The target was an ester cyclase from Actinomycetes.

Target sequence: MHADFRNHTASPGQSPGRDGVRVATEALHAAFSDFQVELLHCIGADDVVSTHKVFRGRHTGEWFGVPASGRPVEFAIMDITRYRDGLMVEHWAVADALTLLHQTGALG

Starting nanobody, numbered sequentially rather than by an antibody scheme: QVQLQESGGGLVQPGGSLRLSCIASGRTSGIEFLGWFRQVPGKERTFVSGIETISGKIYYVNSVKGRFTISRDRAKNTVYLQMNSLKPEDTAVYYCAALDSYNPVLYWGQGTQVTVSS

In silico complex, binder last:
């Protein structure tokens, strides 16, 4: 990642910079075991890459205040990443968060 | 960042009523769900009620159905919880929660204390 990297959709309490990505990745692996990512679409134009991914795992740790449920989870993420000199410099993501929340059983 | 501010907690006798409010501010365009959780000291936060922002679908945990009513003022980015027929078991810190689609996490308010005792 570029030194000037910025994640425009960083979570609460996450740095938008490079350290924030490391912390977010650690949190993700702490909340979900058997974590797998399936890339469905990848489209590049100029200095931008867009991906459509499916995340899969098992909810075995706390996820931002939601206690572990042991349930399988599967949800889509789409993102846009801008590159400069072969390094990531900007990132935006949207995730199917409502599906994930339902899958954890947090809403009963 | 989304910021949540609760208000309306307090001390009330059994059978009484309180109305909680939660104002959402900041980057609110990605919020897909607004609701209330509660926490008794030493226990995990548990779901109380919530509303999906697009569909309007409303959820209640069984123990509060018929007693609590959730509503939303879209113009003010505010969610309300009308709590009637309060019982000692409803005593808890009530947290407003918002689900953000930009990064799939729950945002939490600071909480407001509700105490039901004679």
């Amino acid at each position: 990642m570029h030194a000037d990297f910025r994640n425009h959709t960083a979570s609460p309490g996450q740095s938008p910079g490079r350290d924030g990505v490391r912390v977010a990745t650690e949190a993700l692996h702490a909340a979900f075991s058997d974590f797998q990512v399936e890339l469905l679409h990848c489209i590049g134009a100029d200095d931008v890459v867009s991906t459509h991914k499916v995340f899969r795992g098992r909810h075995t740790g706390e996820w931002f205040g939601v206690p572990a449920s042991g349930r399988p989870v599967e949800f889509a993420i789409m993102d846009i990443t801008r590159y400069r000199d072969g390094l990531m410099v900007e990132h935006w993501a949207v995730a199917d968060a409502l599906t994930l929340l339902h899958q954890t059983g947090a809403l009963g | 960042q989304v910021q949540l501010q609760e208000s309306g907690g307090g001390l009330v006798q059994p059978g009484g009523s309180l109305r909680l409010s939660c104002i959402a501010s900041g980057r609110t365009s990605g919020i897909e769900f607004l609701g209330w959780f509660r926490q008794v000291p030493g226990k995990e936060r548990t779901f109380v009620s919530g509303i999906e922002t697009i569909s309007g679908k409303i959820y209640y945990v069984n123990s509060v159905k018929g007693r609590f009513t959730i509503s939303r003022d879209r113009a003010k980015n505010t969610v309300y919880l009308q709590m009637n027929s309060l019982k000692p078991e409803d005593t808890a810190v009530y947290y407003c929660a918002a689900l953000d689609s930009y990064n799939p996490v729950l945002y939490w308010g600071q909480g407001t204390q509700v105490t039901v005792s004679s």

All structures and effects on binding were computed, from a prediction model's assessment of the interface, and none was measured.

## Variant 1: L106F

The replacement L106F, in the nanobody's CDR3, left computed binding about the same. The leucine had only grazed target F64, V66 and L101, whereas the larger phenylalanine rested against the latter two. Elsewhere, binder Y59 gained contact with target L107, and binder L99 lost contact with target L98. The fuller hydrophobic packing brought no net benefit, and the starting design remained the running best.

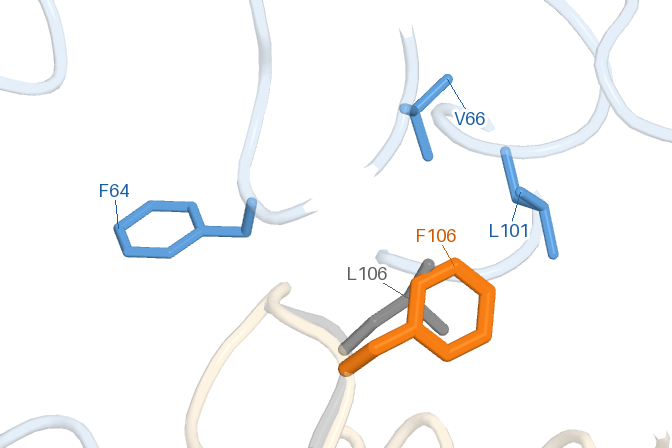
L106F beside target F64, V66 and L101, with the old side chain gray, the new one orange and target residues blue. The close-ups each come from a single predicted structure, whose polar contacts are dashed; the description keeps to bonds found in a majority of the models.

## Variant 2: S101D and N103Q

Computed binding held steady when S101D and N103Q were made together in CDR3. Binder D101 kept the backbone-to-backbone hydrogen bond with target A95, which involves no side-chain atoms. Binder Q103 still bonded to the backbone of target T9 and now also packed against it, but touched target S11 without the earlier hydrogen bond. Binder E32 lost its bond to the backbone of target L98. Neither replacement was retained.

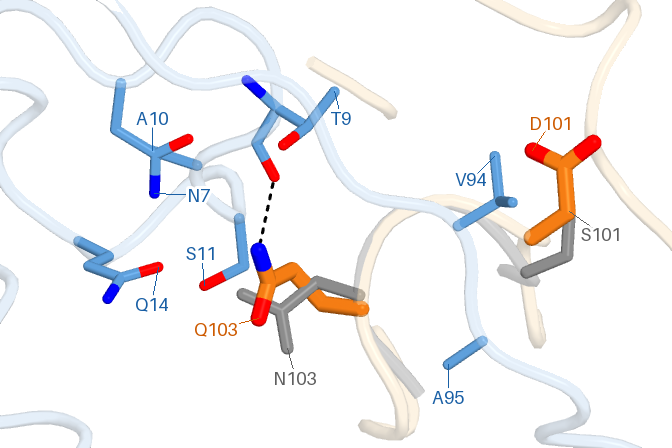
S101D and N103Q with target T9, A10, S11, V94 and A95.

## Variant 3: Y107M

Y107M, at the end of CDR3, made no appreciable difference to computed binding. Methionine lay against target P12 as tyrosine had, suggesting that this contact did not require an aromatic ring. Neighboring binder residues picked up packing with target W63, V66 and L101, but the running best was unchanged.

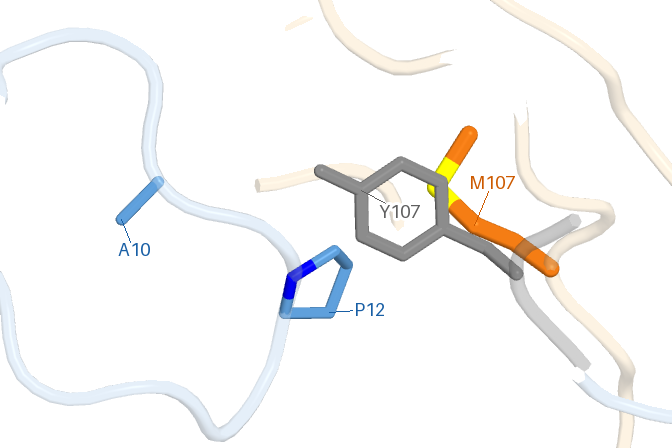
Y107M next to target A10 and P12.

## Variant 4: D100W and V105E

With the CDR3 replacements D100W and V105E, computed binding again stayed level. Binder D100 had scarcely reached target A97, while the tryptophan leaned on target P12. Binder V105 had packed against target S11, P12 and F64; glutamate kept the F64 packing and hydrogen-bonded to S11. Binder Y102 lost contact with target V94. These gains and losses may have offset each other, and the pair was not carried forward.

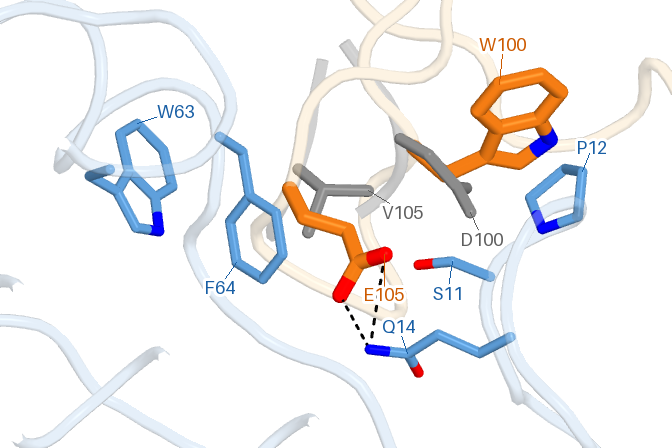
D100W and V105E near target S11, P12, Q14, W63 and F64.

## Variant 5: P104R

P104R, in CDR3, sent computed binding sharply down. The proline had nestled against target A95, A97 and L100, with its backbone hydrogen-bonded to target W63. The variant could not be placed reliably on the target, so the arginine's contacts were unknown. A long, charged side chain was probably a poor match for this hydrophobic pocket, and proline was kept.

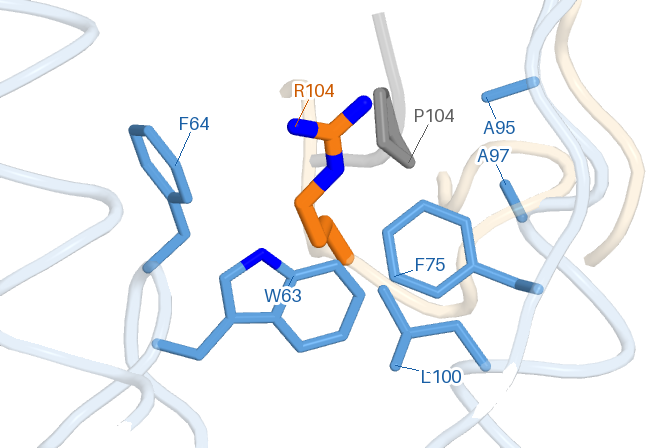
P104R laid onto the running best's pose, with target W63, F64, F75, A95, A97 and L100.

## Variant 6: Y102I and V105F

When Y102I and V105F were combined in CDR3, computed binding went down. Binder Y102 had lain against target T9 and V94, and binder V105 against target S11, P12 and F64. No dependable binding geometry emerged for the variant, which was dropped. Losing the ring at position 102 or crowding position 105 could have been responsible, but the two effects were not separated.

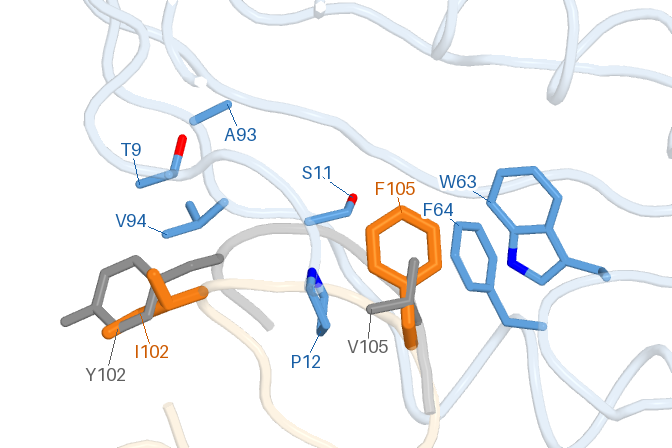
Y102I and V105F with target T9, S11, P12, F64 and V94.

## Variant 7: F33I and P104W

Pairing F33I in CDR1 with P104W in CDR3 drove computed binding far down. Binder F33 had covered a patch of target leucines, L98, L101 and L107, and binder P104 had occupied the pocket beside target A95. The variant's placement was too uncertain to give new contacts. Isoleucine may have covered the patch poorly, tryptophan may have overfilled the pocket, or both. The pair was discarded.

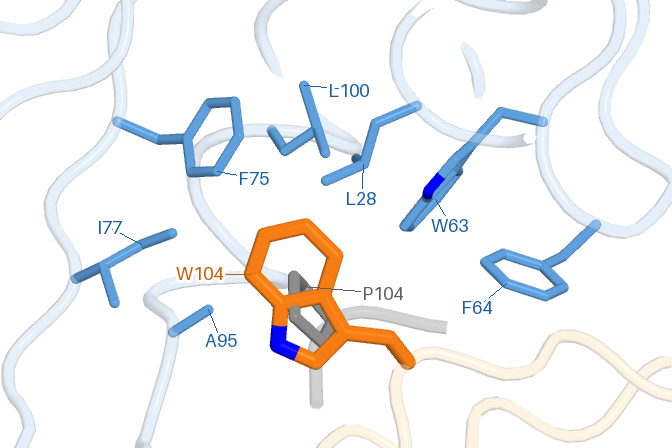
P104W among target L28, W63, F64, F75, I77, A95 and L100.

## Variant 8: N103T

Computed binding was essentially unaffected by N103T in CDR3. Threonine stayed against target S11 but lacked the asparagine's hydrogen bonds to that residue and to the backbone of target T9. Those bonds may have contributed little, or new CDR3 packing with target W63, V66 and F75 may have compensated. The starting design remained the running best.

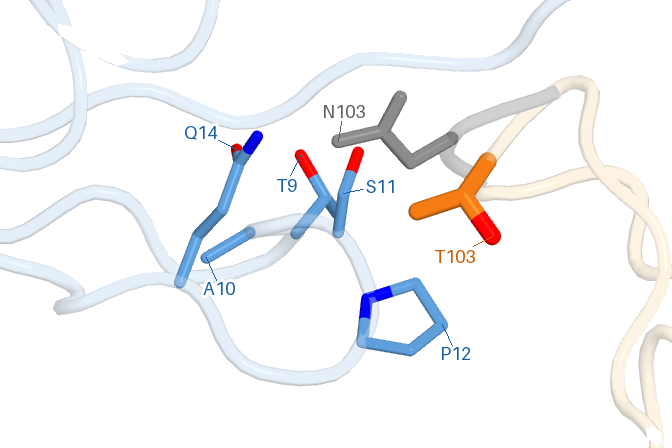
N103T alongside target T9, A10, S11, P12 and Q14.

## Variant 9: D100L and P104F

The CDR3 pair D100L and P104F produced no clear change in computed binding. At binder position 100, leucine only brushed target A97, like the aspartate before it. Binder F104 kept the backbone bond to target W63 and reached further than proline, packing against target L28, W63, F75 and I77 as well as A95 and A97. The pocket thus accommodated an aromatic ring in the model, although the pair was not adopted.

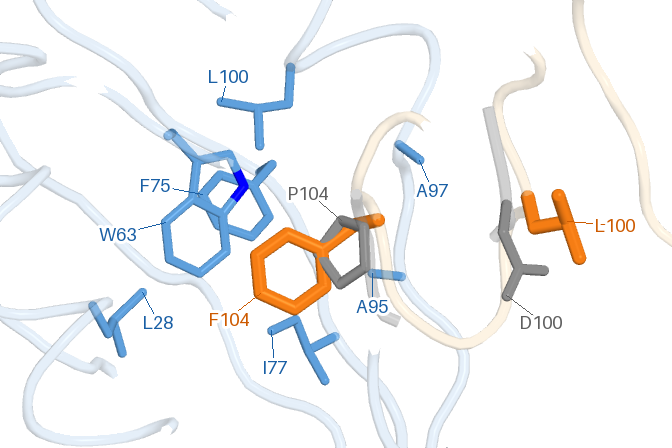
D100L and P104F with target L28, W63, F75, I77, A95, A97 and L100.

## Variant 10: P104I

After P104I alone, computed binding was much as before. Isoleucine kept the contact with target A95 and packed against target W63, F75 and I77 in place of A97 and L100, while the backbone bond to W63 disappeared. One set of hydrophobic contacts apparently substituted for another, and the running best stood.

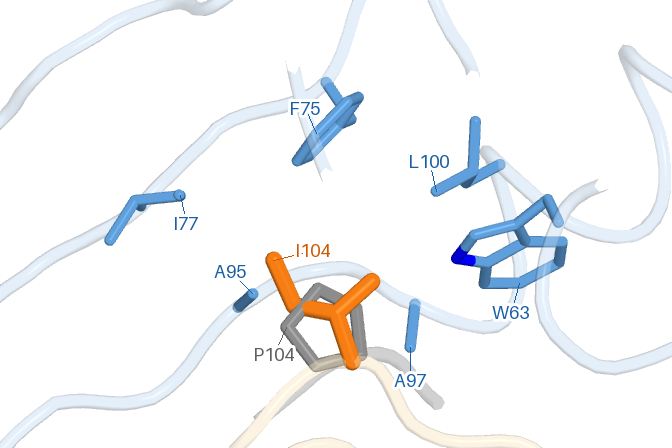
P104I surrounded by target W63, F75, I77, A95, A97 and L100.

## Variant 11: L99Y and Y102F

L99Y and Y102F, both in CDR3, took computed binding steeply down. Binder L99 had fitted against the target's helical residues A97, L98 and L101, and binder Y102 against target T9 and V94. The prediction gave no trustworthy arrangement for the variant, and it was set aside. A bulkier, more polar residue against the helix was a plausible cause, but loss of the hydroxyl at binder position 102 could not be excluded.

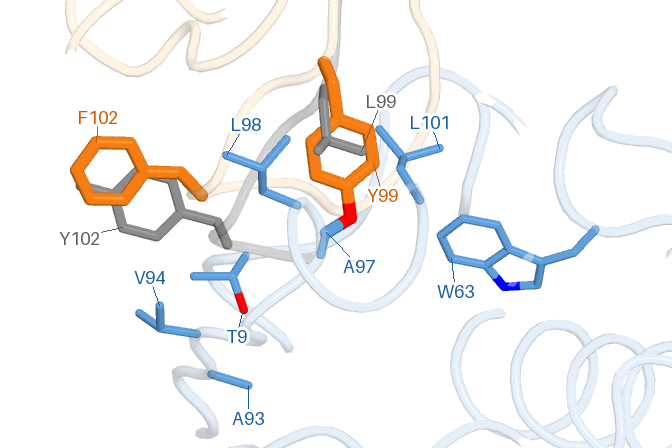
L99Y and Y102F with target T9, V94, A97, L98 and L101.

## Variant 12: V105A

With V105A in CDR3, computed binding went up. Alanine retained the valine's packing against target P12 and F64 but not S11. Binder N103 gained a backbone hydrogen bond to target S11, while binder framework residue W108 lost contact with target G65. The smaller side chain may have let CDR3 settle more comfortably against the target loop carrying S11. This variant became the running best.

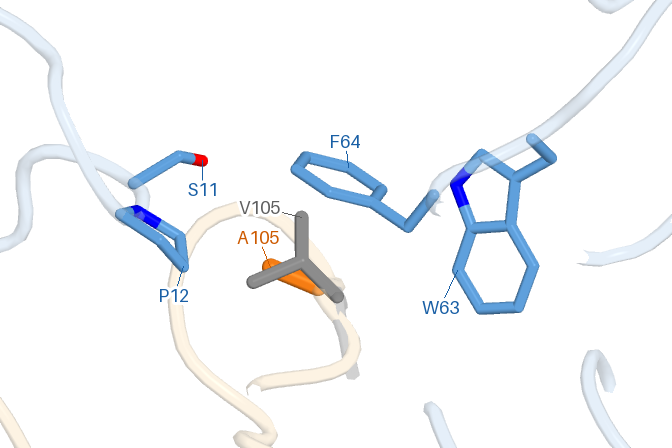
V105A near target S11, P12, W63 and F64.

## Variant 13: N103S

Adding N103S to the V105A design left computed binding about where it was. The asparagine had hydrogen-bonded to the backbone of target T9 and, through its own backbone, to target S11. The shorter serine instead bonded to the backbone of target A10 and packed against S11. This appeared to be an even exchange, and the running best kept asparagine.

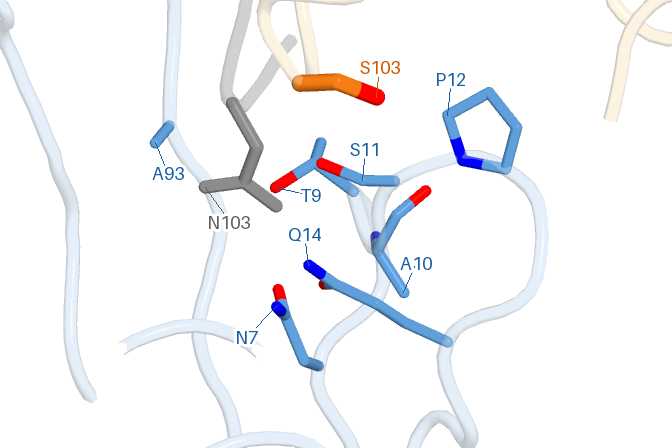
N103S beside target T9, A10, S11 and P12.

## Variant 14: S101V

Computed binding went down with the CDR3 replacement S101V, which was not kept. The backbone-to-backbone bond with target A95 survived. However, binder N103 traded its backbone bond to target S11 for packing, and binder P104 lost contact with target L100, although binder W108 regained target G65. Since aspartate had been tolerated in variant 2, valine's nonpolar, β-branched side chain may have disturbed a loop shape that the polar residues allowed.

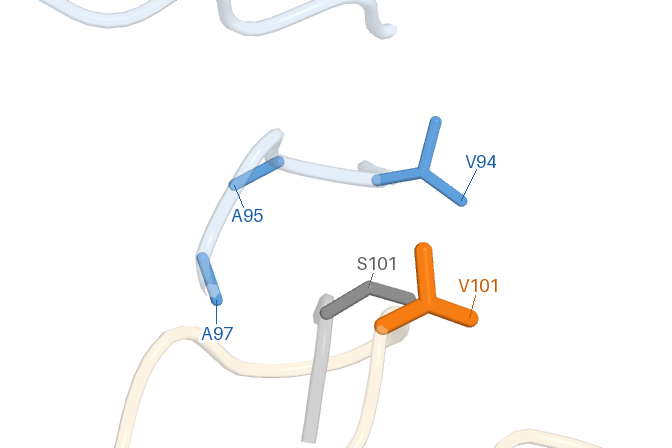
S101V next to target V94, A95 and A97.

## Variant 15: P104L

P104L, also made on the V105A design, had little effect on computed binding. In that background, proline contacted target F75, A95, A97 and L100. Leucine preserved these contacts and added packing and a backbone hydrogen bond with target W63, while binder N103 gained contacts with target A10 and S11. The added contacts did not explain the flat result, and the running best was unchanged.

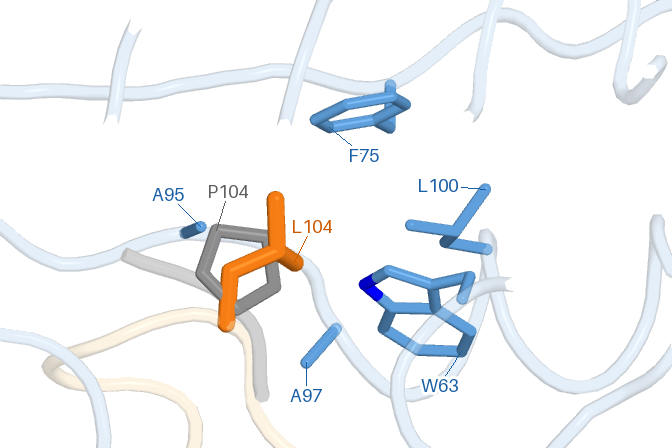
P104L among target W63, F75, A95, A97 and L100.

## Variant 16: N103S and P104L

When N103S and P104L were added together to the V105A design, computed binding went up. Binder S103 kept the backbone bond to target S11 and packed against it, giving up the bond to target T9. Binder L104 added target W63 to the proline's hydrophobic partners. Neither replacement had helped alone, so the gain belonged to the pair. A smaller neighbor may have allowed leucine to seat better, though the contacts did not establish this. Both replacements were carried forward.

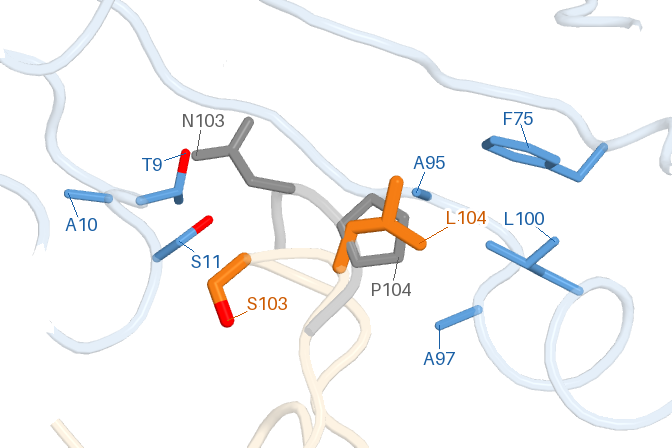
N103S and P104L with target T9, A10, S11, F75, A95, A97 and L100.

## The final design and the target's preferences

The overall best design was variant 16, carrying N103S, P104L and V105A. Its computed binding was far above that of the starting nanobody, and its interface was predicted with confidence.

Final sequence: QVQLQESGGGLVQPGGSLRLSCIASGRTSGIEFLGWFRQVPGKERTFVSGIETISGKIYYVNSVKGRFTISRDRAKNTVYLQMNSLKPEDTAVYYCAALDSYSLALYWGQGTQVTVSS

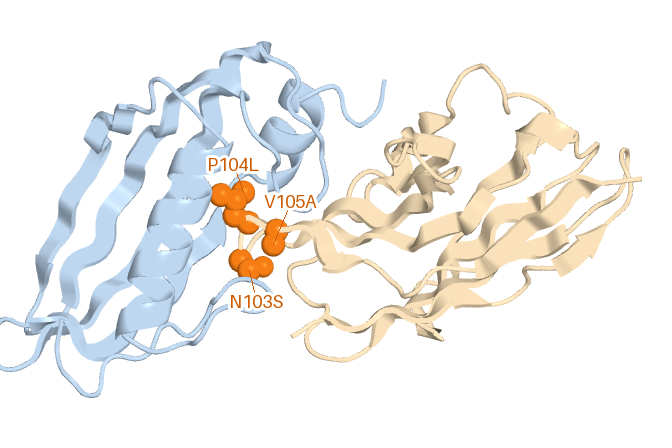
The whole final complex, with the target pale blue, the binder pale orange and side chains that differ from the start as orange spheres.

The predictions favored a largely hydrophobic interface supported by backbone hydrogen bonds. Binder F33, F47 and L99 together covered target A97, L98, L101 and L107. Binder Y102 rested on target T9 and V94, and binder Y107 on target P12, where methionine also served. Hydrogen bonds joined binder E32, S101 and W108 to the backbones of target L98, A95 and F64, respectively, and binder Y59 to target H102. Binder E32 also lay near the like-charged target D96, a possible liability that went untested.

Within CDR3, the predictions favored a small polar serine at 103 combined with leucine at 104, in the pocket lined by target W63, F75, A95, A97 and L100, and a compact alanine at 105. They argued against arginine at binder position 104 and valine at 101. The pairs F33I with P104W, L99Y with Y102F, and Y102I with V105F were also disfavored, without either member being isolated as the cause. Extra contacts alone often left computed binding unchanged, so the joint fit of binder positions 103 to 105 appeared to matter more than added bulk.